User: The target is acyl carrier protein from Enterobacteriaceae.

Target sequence: MNTLKNILNDVFGISLSDIKDSSTLEELGLDSISIIEYQIETERAFNLKQGSLSFTNQDNFTSIMGKIKGVKNE

Starting nanobody, numbered sequentially: EVQLVESGGGLVQPGGSLRLSCAASGGTLSSGNVGWFRQAPGKEREFVAAIFFRYDYLAYADSVKGRFTISADNSKNTAYLQMNSLKPEDTAVYYCAKETRVGQYDWGQGTLVTVSS

Here is the predicted structure of the unmutated complex.
Amino acid sequence: MNTLKNILNDVFGISLSDIKDSSTLEELGLDSISIIEYQIETERAFNLKQGSLSFTNQDNFTSIMGKIKGVKNE
Amino acid sequence: EVQLVESGGGLVQPGGSLRLSCAASGGTLSSGNVGWFRQAPGKEREFVAAIFFRYDYLAYADSVKGRFTISADNSKNTAYLQMNSLKPEDTAVYYCAKETRVGQYDWGQGTLVTVSS
Repeated sequence: MNTLKNILNDVFGISLSDIKDSSTLEELGLDSISIIEYQIETERAFNLKQGSLSFTNQDNFTSIMGKIKGVKNE
Repeated sequence: EVQLVESGGGLVQPGGSLRLSCAASGGTLSSGNVGWFRQAPGKEREFVAAIFFRYDYLAYADSVKGRFTISADNSKNTAYLQMNSLKPEDTAVYYCAKETRVGQYDWGQGTLVTVSS
């Protein structure tokens, strides 16, 4: 969870105080390209194969954590 | 600010091919992410493909995977979209976009691609 929020702050400049656990990527202002960039940074941060995640604009931190766990368990 | 000029659009038969170009001036194309978007009449602009130079990564919309190839020639400061196996649903104005800051883009004027019998 903290790693995901730190990526948003460090890479995209989104204030940590503006981030709710339920915020979707669309609500945080990420567009199609930014969502892919966030996915790649997240894959790197969790030592996942590049392209193994599939983020959408409707994902929030809960659904993203579920996707990360799903990839790691396979 | 980078100025982007798309070219290479036209009328093509289904199954045909076109190569779009996006020439950049006023800055270096590879300094940020570059993408192609398209907008059909009466529809929202949609993502087609992107180059993520920092990650050496190419991304495609599911509707074009296997048919379209994005590339760049940094010596010519130009990005390309090779479009093969074209279908009528690919008919749209195609726009090149370059990220200048997170969430901010310079956009080209667009080039029309019409796929029709």

Model: All structures and effects here are predictions, with no binding measurements behind them.

User: Is the Y55I/G103K/Y105H variant a poorer binder than the starting design?

Model: Yes, it is predicted to be poorer, with no reliable pose. In CDR2, Y55 hydrogen-bonds to target E37 and E41, which isoleucine cannot do. In CDR3, G103 grazes the target and Y105 bonds to target D31. Losing either tyrosine could matter.

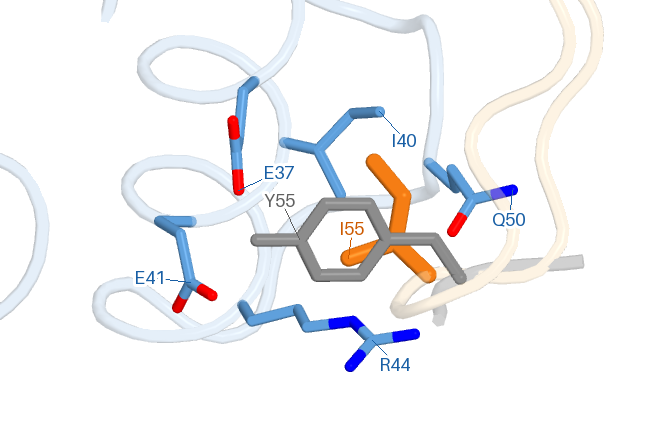
Y55I overlaid on the earlier pose near target E37, E41 and R44, with old side chains gray, new ones orange and target residues blue. Each close-up shows one of several predicted models, with close polar atoms joined by dashes; a bond that most other predictions lack is treated as absent in the text.

User: How would A59G change engagement with the target?

Model: It strengthens predicted engagement and becomes the best design so far. In CDR2, A59 rests against target I36, while glycine only brushes it. Reduced contact does not explain the gain.

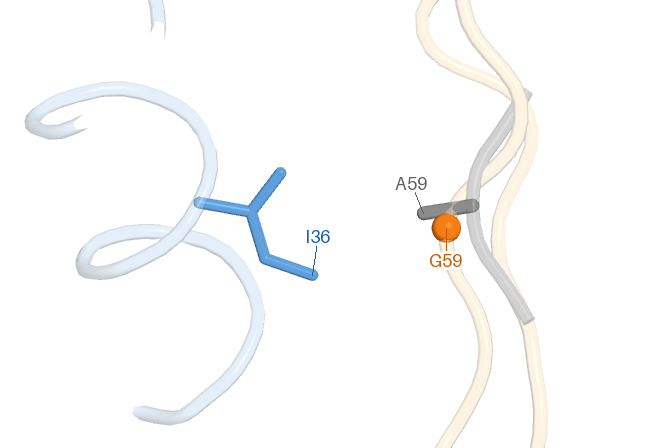
A59G beside target I36.

User: Is the effect of G32S/E99Q on affinity positive, negative or null?

Model: Positive, as modelled, and both mutations are kept. CDR1 position 32 makes no lasting contact either way. In CDR3, E99 sits near the like-charged target E37, whereas neutral glutamine lightly touches I33, S34 and E37 there. Relieved repulsion is plausible, though neither mutation is tested alone.

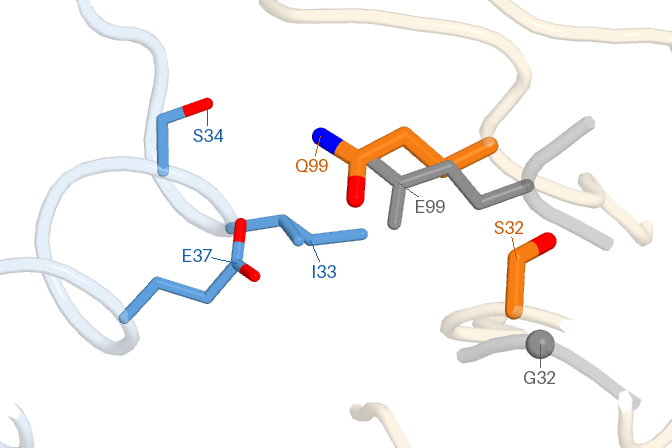
E99Q and G32S, with target I33, S34 and E37.

User: Does Q99R/V102W/G103N/Y105W bind more poorly than the best design so far?

Model: Yes, far more poorly in the prediction, and no convincing pose emerges. All four side chains grow in CDR3, where V102 had fitted against target F12 and L30. Crowding is possible, as is the loss of Y105's hydrogen bond.

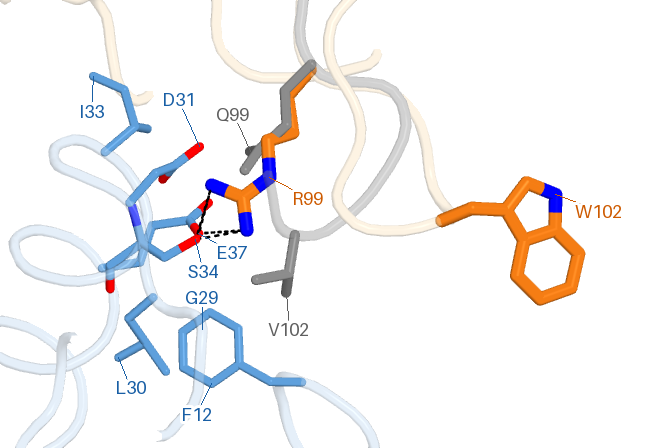
Q99R and V102W near target F12, L30 and E37.

User: What would Y105D do to engagement?

Model: It greatly weakens predicted engagement, leaving the pose uncertain. The binder's Y105 hydrogen-bonds to target D31 and lies against D31 and I33. Aspartate removes the ring and probably brings a repelling charge toward D31.

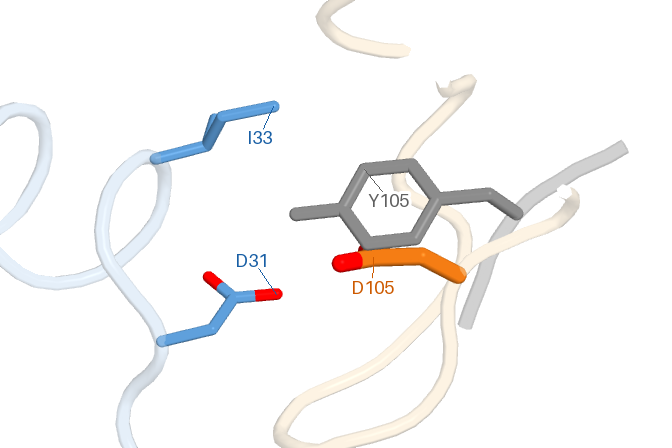
Y105D beside target D31 and I33.

User: Is G103R positive, negative or null for affinity?

Model: Essentially null in the model, so it is not adopted. Glycine skims target D31 and S34, while arginine packs against G29 and D31. Despite the opposite charges, no salt bridge appears.

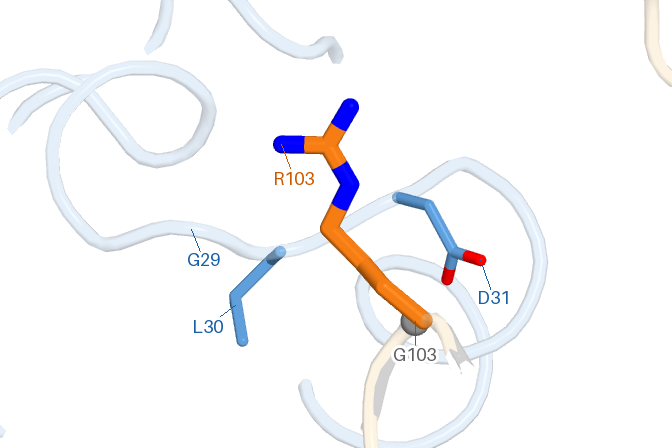
G103R beside target G29, L30 and D31.

User: Is F52R/Y55G/G103S/Y105H a poorer binder?

Model: Yes, it is predicted to be much poorer and has no dependable pose. In CDR2, F52 covers target I33, I36 and E37, a largely hydrophobic patch that probably suits arginine badly. Both contacting tyrosines also go, so the cause cannot be narrowed down.

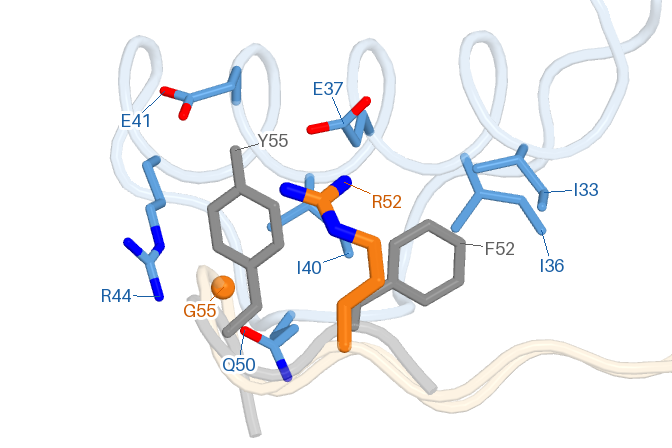
F52R and Y55G overlaid on the earlier pose, near target I33, I36, E37 and E41.

User: How would A50V/Y55F/V102A alter engagement?

Model: It weakens predicted engagement sharply. Without the hydroxyl, binder F55 loses the hydrogen bond to target E41 and the packing on E37, though it still meets I40, E41 and R44. The smaller A102 keeps target F12 but loses L30. In CDR2, V50 still contacts target I33, while the binder's N33 no longer packs there.

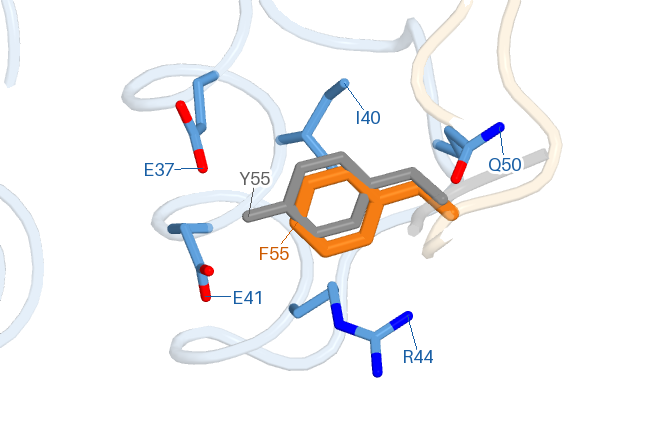
Y55F beside target E37, I40, E41 and R44.

User: Is the effect of A50I/Y55Q/G103S positive, negative or null?

Model: Strongly negative, by prediction. Yet binder Q55 hydrogen-bonds to target E37 and E41, and S103 adds bonds to G29, D31 and S34. Meanwhile, binder N33 stops packing on target I33, and framework F47 loses target S32 and I36. The bulkier I50, still against I33, may push these neighbours away.

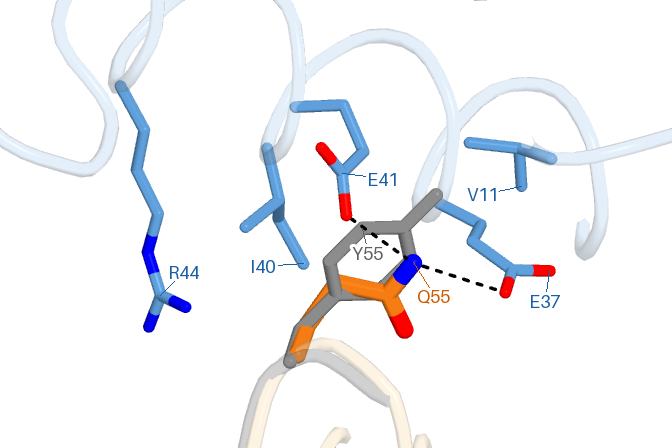
Y55Q near target E37, E41 and R44, with the old binder overlaid on the new pose.

User: Is R54K/G59A a poorer binder than the best design so far?

Model: No, it is predicted to be about equivalent, and is not kept. In CDR2, lysine preserves arginine's salt bridge to target E41, so either positive charge seems to serve. A59 regains contact with target I36 and binder Y55 bonds to E37, without net benefit.

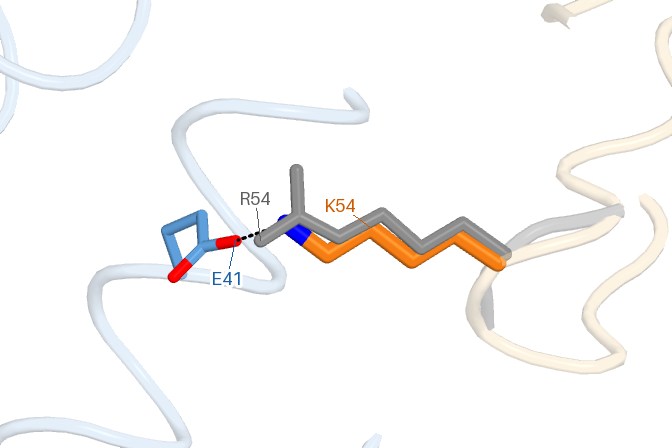
R54K beside target E41.

User: How would F52H/Y55L/V102S affect engagement?

Model: Predicted engagement falls steeply, with no trustworthy pose. Histidine and serine bring polarity where the binder met target I33, I36, F12 and L30, and leucine cannot hydrogen-bond to E41. Any of these could contribute.

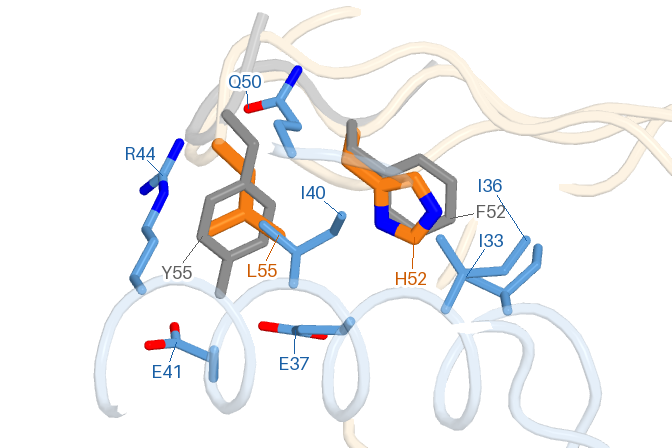
Y55L and F52H near target I33, I36, E37 and E41.

User: Positive, negative or null for N33E/F52S?

Model: The expected effect on affinity is strongly negative, and the pose is unresolved. In CDR1, N33 packs against target I33 and hydrogen-bonds to E37, which would probably repel glutamate. Serine also removes the binder's ring from target I33 and I36.

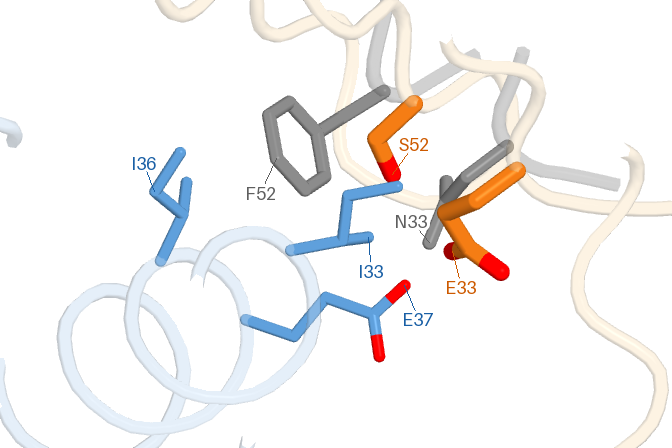
N33E and F52S beside target I33, I36 and E37.

User: Does T28P/S30N make a poorer binder?

Model: No, predicted binding is about the same, so the pair is left out. Neither CDR1 position holds a contact with the target, before or after.

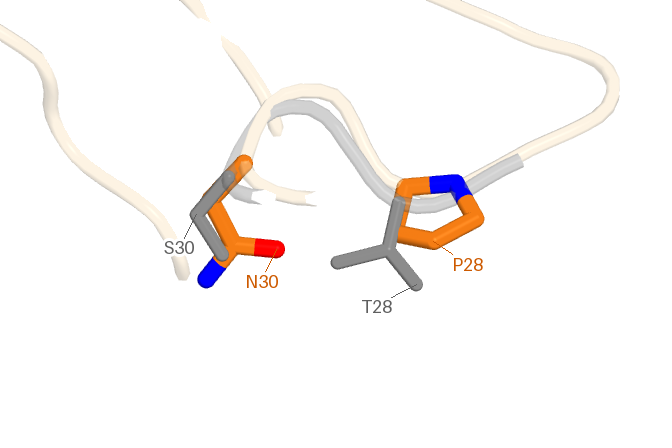
T28P and S30N, with no target residue close enough to draw.

User: How would F52Y/D56N/Y57W/V102R change engagement?

Model: It weakens modelled engagement despite new contacts. Binder Y52 hydrogen-bonds to the backbone of target I33, and R102 trades L30 for I14 and the L28 backbone. In CDR2, N56 still grazes target Q50, while W57 gains G51 but loses I36. Binder F47 loses I36 too, so poorer hydrophobic cover may outweigh the additions.

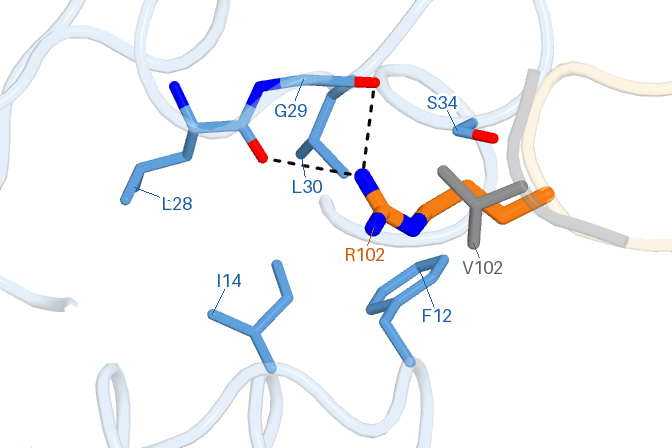
V102R near target F12, I14, L28 and L30.

User: Is N33D/D56T/Y57K/Y105W positive, negative or null?

Model: Heavily negative for predicted affinity, with no credible pose. Aspartate replaces a hydrogen-bond partner of acidic target E37, and lysine replaces a ring lying on target I36 and I40. The binder also loses Y105, so several causes are possible.

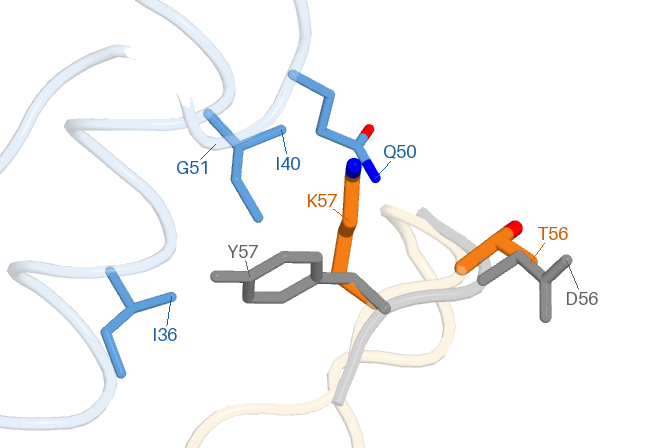
Y57K and D56T overlaid on the earlier pose, near target I36, I40 and Q50.

User: Is N33Y/F52L/V102P/G103R a poorer binder?

Model: Yes, poorer in the prediction. Binder Y33 and L52 preserve their predecessors' contacts, but P102 leaves target F12 and L30, and R103 only skims the surface. The binder also loses R54's salt bridge to E41 and F47's contact with I33, which may together explain the decline.

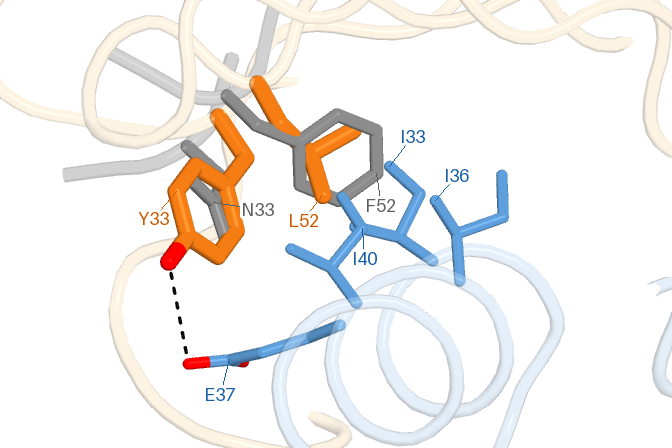
F52L and N33Y beside target I33, I36, E37 and I40.

User: What would R54K/Y57V/G103R do to engagement?

Model: It strengthens predicted engagement, giving a new best design so far. Binder K54 keeps the E41 salt bridge, and R103 packs against target G29 and D31. V57 gives up target I36 but retains I40 and Q50, while binder F52 reaches I40 and Y55 bonds to E37. The smaller valine may let CDR2 settle, though it is never tested alone.

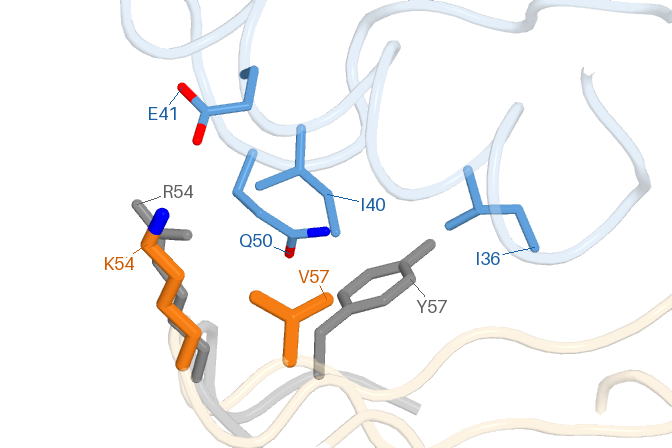
Y57V and R54K near target I36, I40, E41 and Q50.

User: Is the effect of T28P/S30N/S31T/T100V positive, negative or null?

Model: Positive, as computed, and all four are kept. None of these CDR1 and CDR3 positions contacts the target steadily, before or after. An effect on loop shape is conceivable, but the contacts offer no explanation.

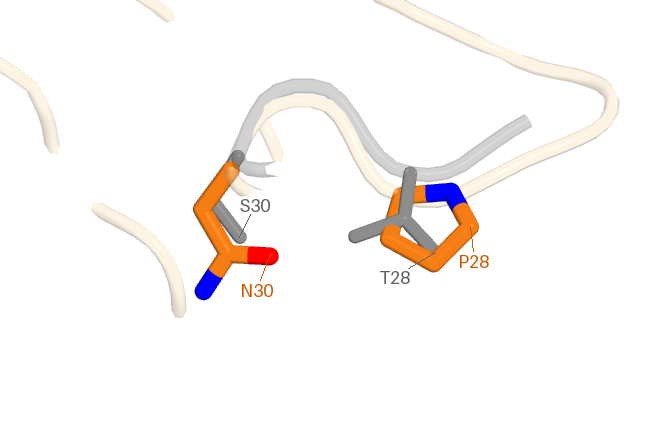
T28P and S30N, with no target residue within drawing range.

User: Which design is best overall, and what does this target want?

Model: That last variant, which has a confident pose and is predicted to bind far better than the start. It carries T28P/S30N/S31T/G32S/R54K/Y57V/A59G/E99Q/T100V/G103R.

Final sequence: EVQLVESGGGLVQPGGSLRLSCAASGGPLNTSNVGWFRQAPGKEREFVAAIFFKYDVLGYADSVKGRFTISADNSKNTAYLQMNSLKPEDTAVYYCAKQVRVRQYDWGQGTLVTVSS

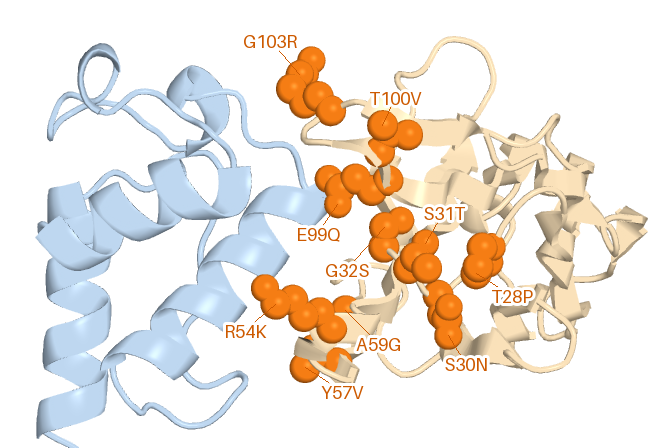
The final complex, with the target pale blue, the binder pale orange and mutated side chains as orange spheres.

The predictions favor hydrophobic cover for the target's helical I33, I36 and I40, supplied by binder F37, F47, F52, a small A50 and V57, with G59 nearby. They also favor valine at binder position 102, against target F12 and L30.

The target's acidic residues appear to want hydrogen-bond donors or positive charge: binder N33 for E37, Y55 for E37 and E41, lysine or arginine at 54 for E41, and Y105 for D31. Y105 has the most direct support, since replacing it alone with aspartate is so costly. Evidence for the others comes from combined mutations.

The predictions argue against acidic side chains at binder positions 33, 99 and 105, extra bulk at 50, and replacing F52, Y55 or V102. They favor keeping the hydrophobic packing intact over adding hydrogen bonds at its expense.